The target is a putative Se/S carrier protein-like domain-containing protein from Eubacteriales, possibly just one domain of it.

Target sequence: MKEYIATFHTHFSAMMSGKKMEAAGISYSLEPVPRSLSSSCGTCIRFQAEDWKEEWMDKDCDSIYEVLGEKDKNPEYQKIISLS

Starting antibody Fv (heavy chain H: and light chain L:, each numbered sequentially): VH: EVKLHQSGAELVNPGASVKISCKAPGYLFTEGIMEWVKQRPGHGLEWIGEIAAEFDLTNYNEKFKDKATFTADTSSNTAYMQLSSLTSDDSAVYYCAKGSFSYWGQGTTVTVSS VL: DIELTQSPSSMYASLGERVTITCKASQDVSKYVNWFQQKPGKSPKTLIYHTSKLMDGVPSRFSGSGSGQDYSLIISSLEFEDMGIYYCLQRGSNTFTFGGGTKLELK

This is the structural model for those sequences.
């Protein structure tokens, strides 16, 4: 199981992605983008899965990050892909 | 070439309501978001809001939240916008669009009589 | 709401001229900008999405560029059929907004 963050510029696009993930049986959390994540987006979805799938995301999803854990008490993220 | 088909022109009295339809091909309608746009004669474009019929989700421009109501009928691949309490300021051409505004309807002219 | 300021509001240009239309956003819109052409009595036609991606069937003389708050539509060599009104749209925020439009007329 890995932890991911998907970022969105609009709440509507994030909600659309949440509904798609809910339909696929994937648990998720709608959240403000963490301050420690370098992104211009305001909203994100945090979720756990063995792998992410593009079909879970609204077509206006901005980017997907993997949460790698912590380094010096700060969350560490790796951008996997820019979708937009 | 993908086309959205809108209902015909409407001449209505002040204070009345009107319901505009927008039909899309089934493959396009079933998934994604329908957008609604207002254009007053000789003026620019205003975004009214959007509906995702698959999930029964709506998002309205705050300016229009008390004016417009979106619905959809997935069995007929048709989205609807109802405009209420019509005034002369509501006289405009109204468009539907899909695919992040890639495909547009032909427009529906609403004229509110004075 | 993010205000989009289009410039110029209108212009005359000659056939074969390079035309540049600009769209300045009041905030960073992260390249979520579309460009439309509208001819008299017709619905808008999408030319460009996500700043620079050309819609299928749109002539290659059209191009788009920009980032942050500043975006441009470029017609490399004006053709007669390019007359009309051009609009930008931002989709980088919860409320989408259009620019005021640019009327392009032949000289």
């Amino acid at each position: 199981m890995k932890e991911y963050i998907a970022t969105f510029h609009t709440h509507f696009s994030a909600m659309m992605s949440g509904k798609k993930m809910e339909a696929a049986g994937i648990s998720y959390s709608l959240e403000p983008v963490p301050r420690s994540l370098s992104s211009s987006c305001g909203t994100c979805i945090r979720f756990q899965a063995e792998d992410w799938k593009e079909e879970w995301m609204d077509k206006d999803c901005d980017s997907i990050y993997e949460v790698l854990g912590e380094k010096d008490k700060n969350p560490e993220y790796q951008k996997i892909i820019s979708l937009s | 070439e993908v086309k959205l088909h809108q209902s015909g022109a409407e001449l209505v009295n002040p204070g009345a309501s009107v319901k505009i339809s927008c039909k899309a091909p089934g493959y396009l309608f079933t998934e994604g978001i329908m957008e609604w746009v207002k254009q007053r004669p000789g003026h620019g474009l205003e975004w009214i809001g959007e509906i995702a019929a698959e999930f029964d989700l709506t998002n309205y421009n705050e300016k229009f939240k008390d004016k417009a109501t979106f619905t959809a009928d997935t069995s007929s691949n048709t989205a609807y916008m109802q405009l209420s309490s019509l005034t002369s300021d509501d006289s405009a051409v109204y468009y539907c669009a899909k695919g992040s505004f890639s495909y547009w309807g032909q427009g529906t002219t609403v004229t509110v009589s004075s | 709401d993010i205000e989009l300021t289009q410039s110029p509001s209108s212009m005359y240009a000659s056939l074969g001229e390079r035309v540049t239309i600009t769209c300045k956003a009041s905030q960073d819109v992260s390249k979520y900008v579309n460009w439309f052409q509208q001819k008299p009595g017709k619905s808008p036609k999408t030319l460009i999405y996500h700043t620079s991606k050309l819609m299928d069937g749109v002539p290659s003389r059209f191009s788009g560029s920009g980032s942050g708050q500043d975006y441009s539509l470029i017609i490399s060599s004006l053709e007669f059929e390019d007359m009309g009104i051009y609009y930008c749209l931002q989709r980088g925020s919860n409320t989408f907004t259009f620019g005021g439009g640019t009327k392009l007329e032949l000289k």

All structures and outcomes here were computed, with no assay behind them, so every effect on binding is a prediction.

## Candidate 1

The changes were H:E50Q/H:F55R/L:N94Q. In CDR-H2, H:E50 rested against target F12, and H:F55 lay across target helix residues M16, K19 and K20. In CDR-L3, L:N94 hydrogen-bonded to the backbone of target H11.

The predicted hold on the target became much looser, and no reliable pose emerged. Replacing an aromatic ring with a positive charge beside the target's lysines was a plausible cause, though any of the changes could have contributed. The starting Fv remained the working design.

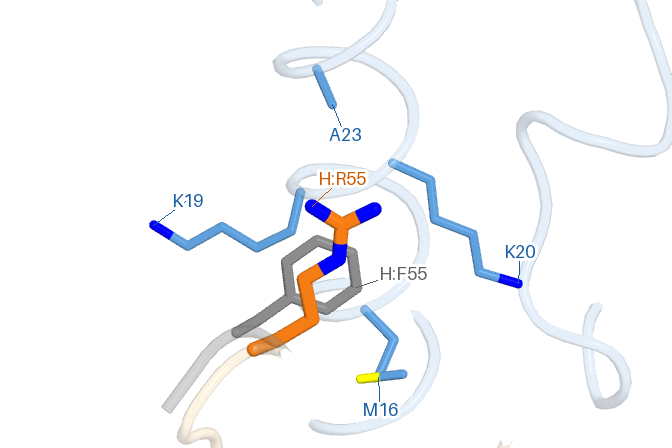
H:F55R laid onto the earlier pose near target M16, K19 and K20, with the old side chain gray, the new one orange and target residues blue. Dashes in these pictures mark polar contacts in a single prediction; the text follows the consensus of the predictions, so the two can differ.

## Candidate 2

H:A52N enlarged a small CDR-H2 residue that sat against target F12 and M16.

This variant's predicted binding fell far short of the working design's, and it was dropped. The complex could not be modelled with confidence, but a larger, polar amide probably suited that hydrophobic spot poorly.

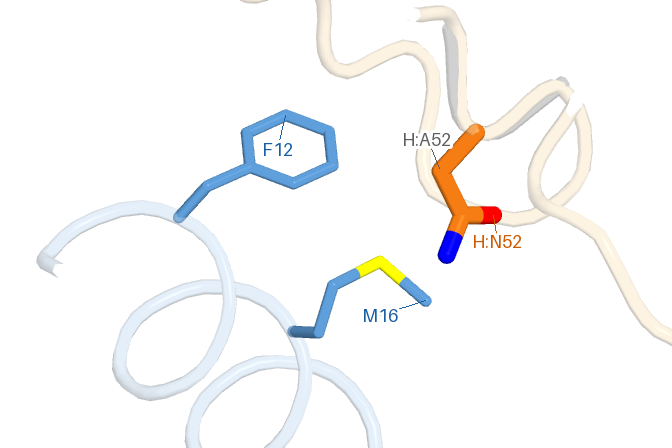
H:A52N laid onto the earlier pose beside target F12 and M16.

## Candidate 3

Next came H:N59H/L:G92L/L:F96S. H:N59 in CDR-H2 contacted target F12, while L:G92 and L:F96 in CDR-L3 only grazed target H9 and T10, respectively.

With these changes, predicted affinity fell sharply, so none was kept. There was no dependable pose to explain why. Crowding near F12 or a reshaped CDR-L3 were both possible.

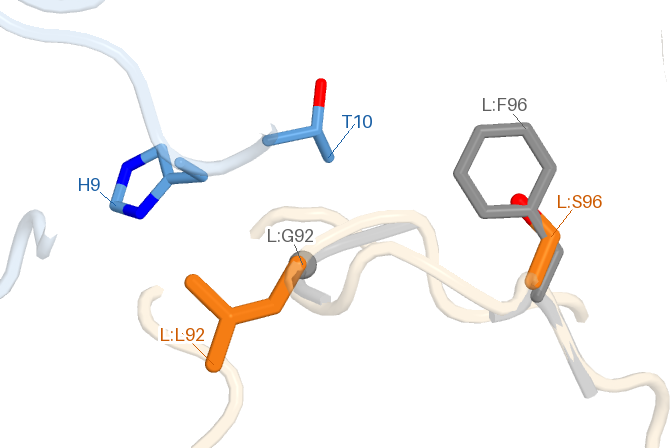
L:G92L/L:F96S near target H9 and T10.

## Candidate 4

This candidate carried H:F55V/H:L57G/H:G99D. H:F55 covered target M16, K19 and K20, and its neighbor H:L57 covered F12, M15, M16 and K19. H:G99 in CDR-H3 brushed target K59.

The set weakened predicted affinity and was discarded. The pose was uncertain, but shrinking both CDR-H2 side chains presumably removed much of the nonpolar cover over the target helix.

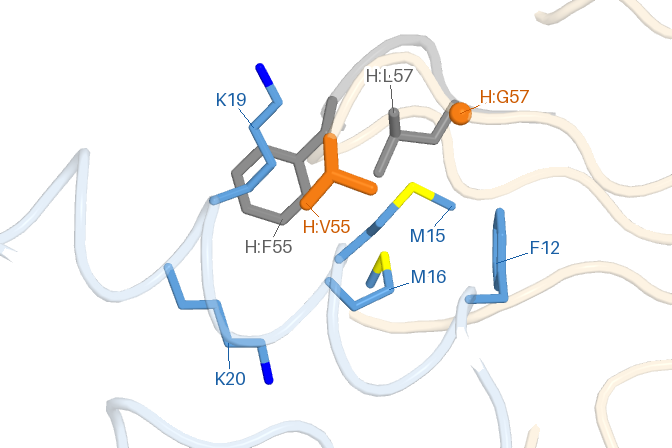
H:F55V/H:L57G laid onto the earlier pose by target F12, M15, M16, K19 and K20.

## Candidate 5

H:I33L swapped a CDR-H1 residue that leaned on target F12 and M16 for its isomer.

The modelled grip was far looser, with no trustworthy pose, and isoleucine stayed. Leucine is similarly hydrophobic but branches farther from the backbone, so shape was the likely problem.

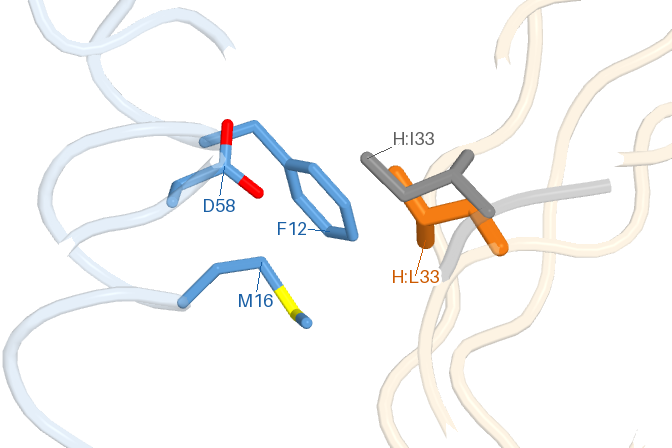
H:I33L with target F12, M16 and D58.

## Candidate 6

The changes were H:G99N/L:N94D. H:G99 had made glancing contact with target K59, and L:N94 had bonded to the backbone of target H11.

The variant outperformed the working design in predicted binding and replaced it. L:D94 kept the backbone hydrogen bond and also settled against target T10, whereas H:N99 made no consistent target contact. A carboxylate is a strong acceptor for backbone NH groups, which made L:D94 the likelier contributor, although the changes were not tested separately.

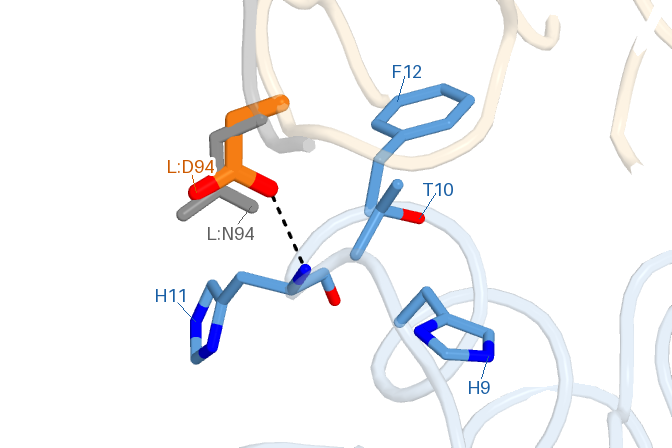
L:N94D beside target H9, T10, H11 and F12.

## Candidate 7

H:L57F put an aromatic ring in place of the leucine nestled among target F12, M15, M16 and K19.

Predicted affinity dropped steeply, and the leucine was retained. No convincing pose was found. Together with candidate 4, where this position became glycine, the result suggested a site suited to a medium-sized aliphatic side chain.

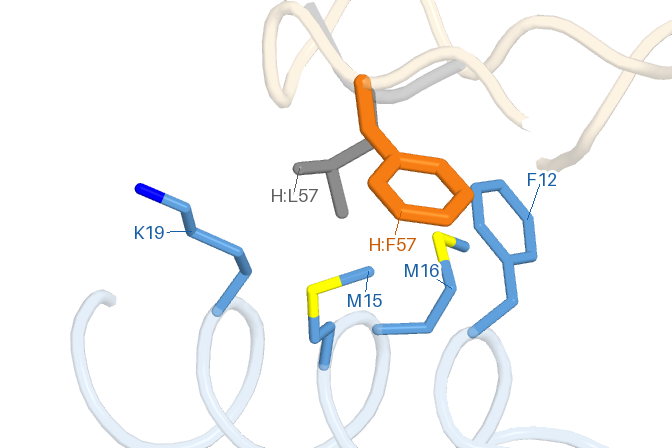
H:L57F laid onto the earlier pose among target F12, M15, M16 and K19.

## Candidate 8

H:S100R changed a CDR-H3 serine that, in the working design, just reached target D60.

It improved predicted affinity and was carried forward. The arginine formed salt bridges with target D58 and D60. Its length and positive charge apparently let it engage an acidic loop that serine could hardly use, and as the only change it could take the credit.

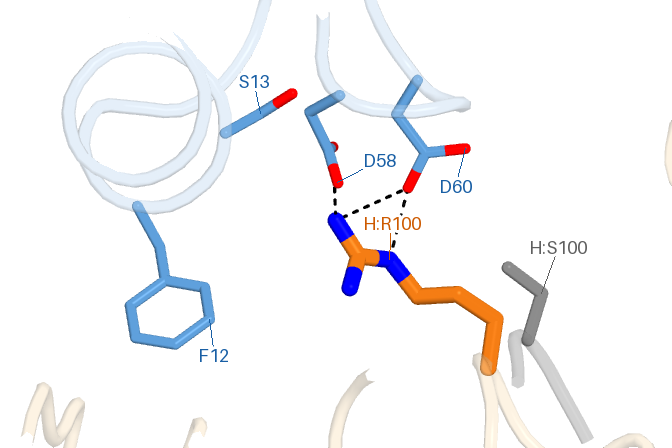
H:S100R with target D58 and D60, and F12 and S13 nearby.

## Candidate 9

This one combined H:T58K/L:G92S/L:D94S. H:T58 in CDR-H2 skimmed target F12, L:G92 skimmed target H9, and L:D94 held the backbone of target H11.

The computed hold loosened greatly, and the working design stood. H:K58 and L:S92 remained marginal, while L:S94 lost the hydrogen bond and only brushed target T10. Elsewhere, L:S30 came off target H9, and L:Y49 gained contact with target K59 and a hydrogen bond to D60. Those gains evidently did not compensate, and the lost backbone bond was the leading suspect.

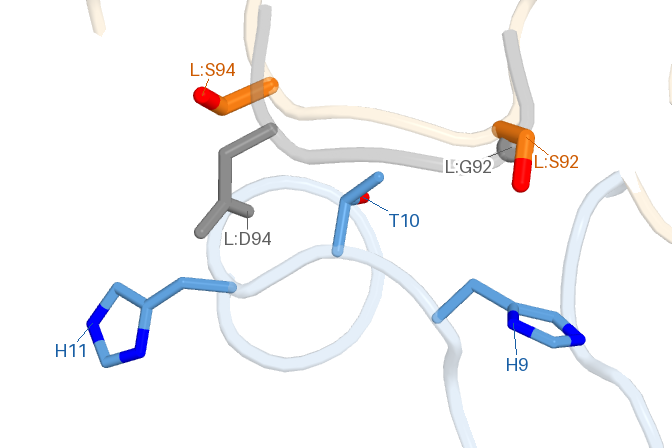
L:D94S/L:G92S near target H9, T10 and H11.

## Candidate 10

The changes were L:Y32I/L:H50Q. L:Y32 in CDR-L1 lay against target H9, D60 and S84, hydrogen-bonding to S84 and the D60 backbone. L:H50 in CDR-L2 touched S84 and bonded to its backbone.

Predicted binding underperformed the working design's, so both were rejected. L:I32 retained only the H9 contact, and L:Q50 touched S84 without bonding to it. Losing these hydrogen bonds probably explained the decline, since isoleucine has neither tyrosine's reach nor its hydroxyl.

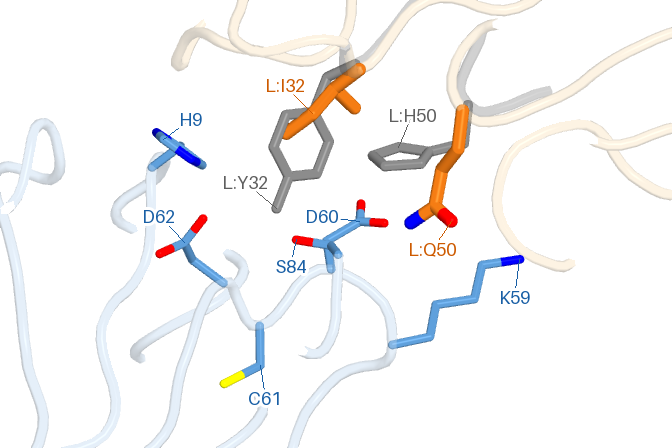
L:Y32I/L:H50Q with target H9, D60, D62 and S84.

## Candidate 11

H:A52N was tried again, now in a design carrying H:N99, H:R100 and L:D94. Here the alanine contacted target M16.

Predicted affinity again fell heavily, and alanine stayed. This time the asparagine could be placed, against both target F12 and M16. Touching more of the target did not help, probably because burying an amide against nonpolar side chains cost it hydrogen bonds to water.

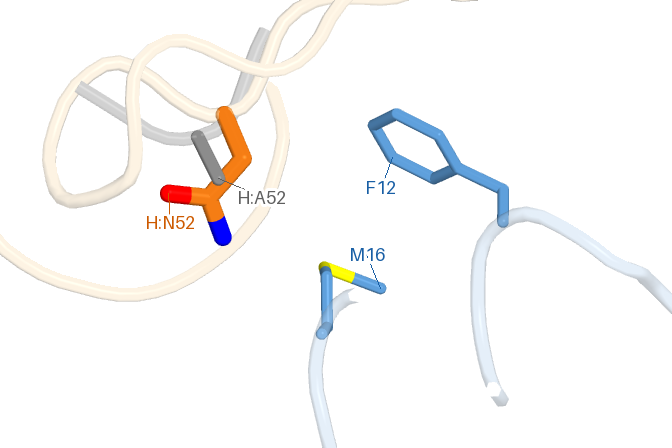
H:A52N beside target F12 and M16.

## Candidate 12

Next was H:R100S/L:R91K/L:D94N. H:R100 paired with target D58 and D60, L:R91 in CDR-L3 also paired with D60, and L:D94 bonded to the backbone of target H11.

The combination greatly weakened predicted affinity and was set aside. L:K91 and L:N94 preserved their respective interactions, but H:S100 made no salt bridges, and L:Y32 lost its contact with D60. Undoing the gain from candidate 8 likely accounted for part of the drop. The other changes could not be judged individually.

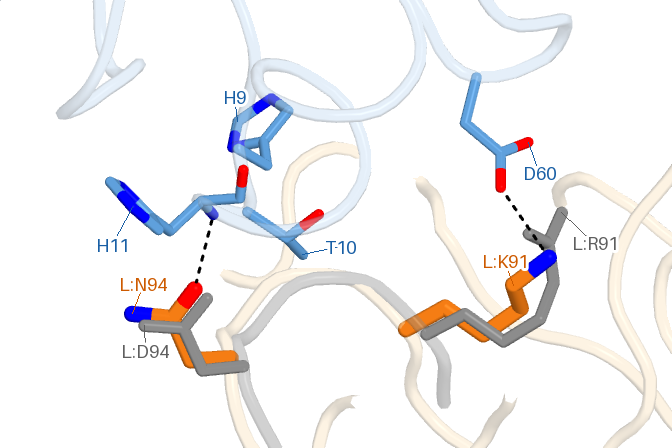
L:D94N/L:R91K with target H9, T10, H11 and D60.

## Candidate 13

The changes were H:I33A/H:T58G/H:R100Y. H:I33 sat against target F12 and M16, H:T58 grazed F12, and H:R100 bridged target D58 and D60.

The predicted hold was looser, and nothing was kept. H:A33 reached only F12, and H:G58 stayed peripheral. H:Y100 lay against target K59 and D60 but could not form salt bridges, again suggesting that this position benefited from positive charge. L:S30 also lost target H9, and L:Y32 lost D60.

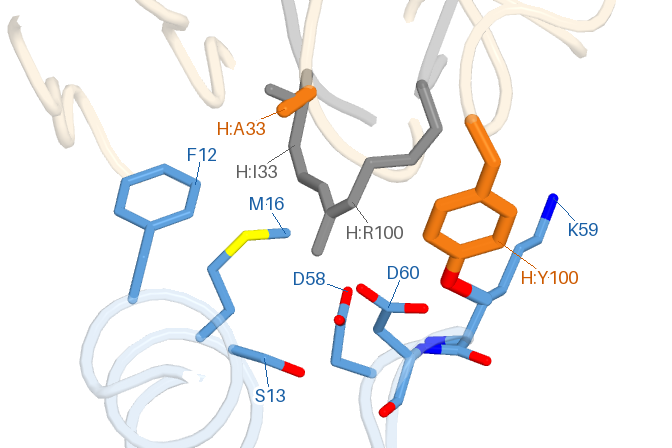
H:R100Y/H:I33A with target F12, M16, D58, K59 and D60.

## Candidate 14

This candidate carried H:E31D/H:I33V/L:F96Q. H:E31 in CDR-H1 had no stable target contact, H:I33 touched target F12 and M16, and L:F96 brushed target T10.

Its predicted binding surpassed the working design's, and it took over. H:V33 kept the F12 contact, while neither H:D31 nor L:Q96 consistently touched the target. The unchanged L:D94 now sat steadily against T10 and gained a hydrogen bond to the F12 backbone.

The smaller side chains may have let CDR-L3 seat better, and valine preserved the beta branching that leucine and alanine lacked. No single change could be credited, however.

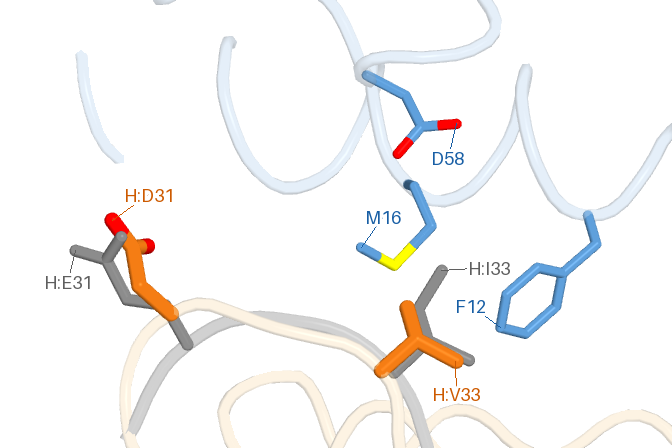
H:I33V/H:E31D with target F12, M16 and D58.

## Candidate 15

L:S93R added a positive charge in CDR-L3, where the serine only skirted target T10.

Predicted affinity stayed about where it was, and the change was not adopted. The arginine also just skirted T10, probably with no partner for its charge. H:V33 picked up contact with target M16, to no evident benefit.

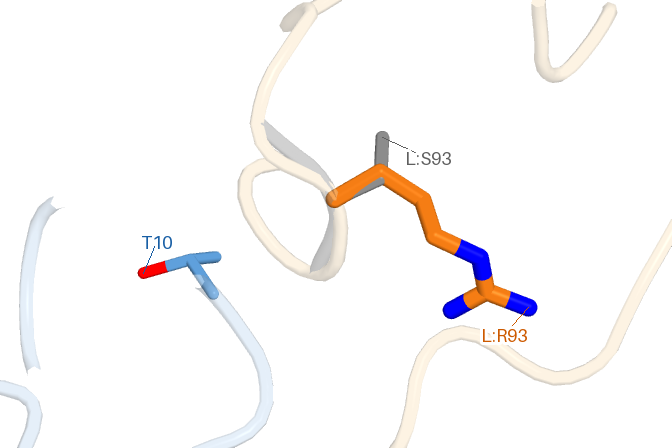
L:S93R near target T10.

## Candidate 16

L:S93E tried the opposite charge at the same serine beside target T10.

It left predicted affinity essentially as it was, so serine remained. The glutamate made only glancing contact with target H9 and T10. Tolerance of either charge suggested that this side chain faced mostly solvent.

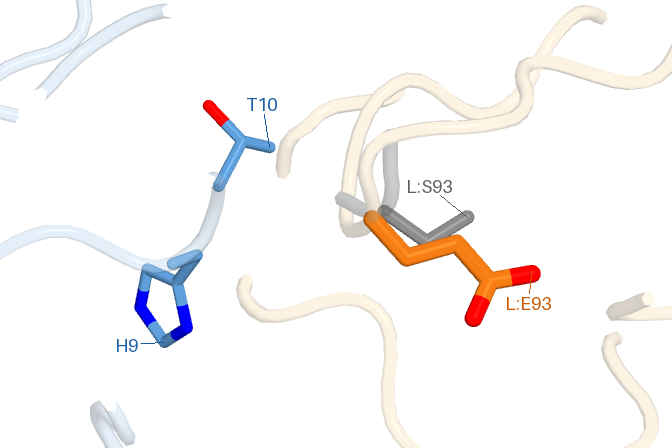
L:S93E near target H9 and T10.

## Candidate 17

L:M55N changed a CDR-L2 residue that had no persistent contact with the target.

The modelled hold was neither appreciably tighter nor looser, and the working design was unchanged. The asparagine made no steady contact either, consistent with a position outside the interface.

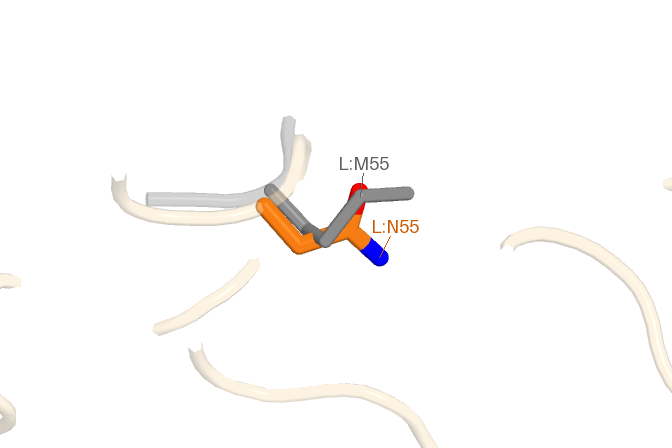
L:M55N, with no target residue close enough to be drawn.

## What the predictions favor

The best design was candidate 14, which carried H:E31D/H:I33V/H:G99N/H:S100R/L:N94D/L:F96Q. Its interface was modelled with confidence, and its predicted binding was far better than that of the starting Fv.

Final sequence: VH: EVKLHQSGAELVNPGASVKISCKAPGYLFTDGVMEWVKQRPGHGLEWIGEIAAEFDLTNYNEKFKDKATFTADTSSNTAYMQLSSLTSDDSAVYYCAKNRFSYWGQGTTVTVSS VL: DIELTQSPSSMYASLGERVTITCKASQDVSKYVNWFQQKPGKSPKTLIYHTSKLMDGVPSRFSGSGSGQDYSLIISSLEFEDMGIYYCLQRGSDTQTFGGGTKLELK

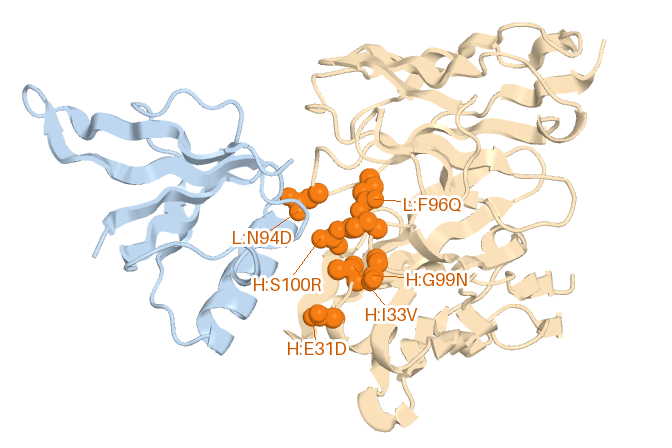
The final complex, with the target pale blue, the binder pale orange and side chains that differ from the start as orange spheres.

On the target helix spanning F12 to K20, the predictions favored closely fitted nonpolar side chains: beta-branched valine or isoleucine at H:33, alanine at H:52, phenylalanine at H:55 and leucine at H:57. H:E50 and H:N59 also lay against F12 and were only replaced in combinations that scored poorly for predicted binding.

At the target's acidic loop, they favored positive charge, with H:R100 reaching D58 and D60 and L:R91 pairing with D60. The backbone of target H11 and F12 suited a short hydrogen-bond acceptor, preferably aspartate, at L:94. Around target H9, D60 and S84, the preference was to keep L:S30 and the polar rings of L:Y32 and L:H50.

The substitutions tried at L:93 and L:55 made little predicted difference. The changes to avoid were those that gave up the salt bridges or backbone hydrogen bonds, or disturbed the fit against F12 and M16, where even the modest-looking H:I33L, H:A52N and H:L57F each carried a large predicted cost.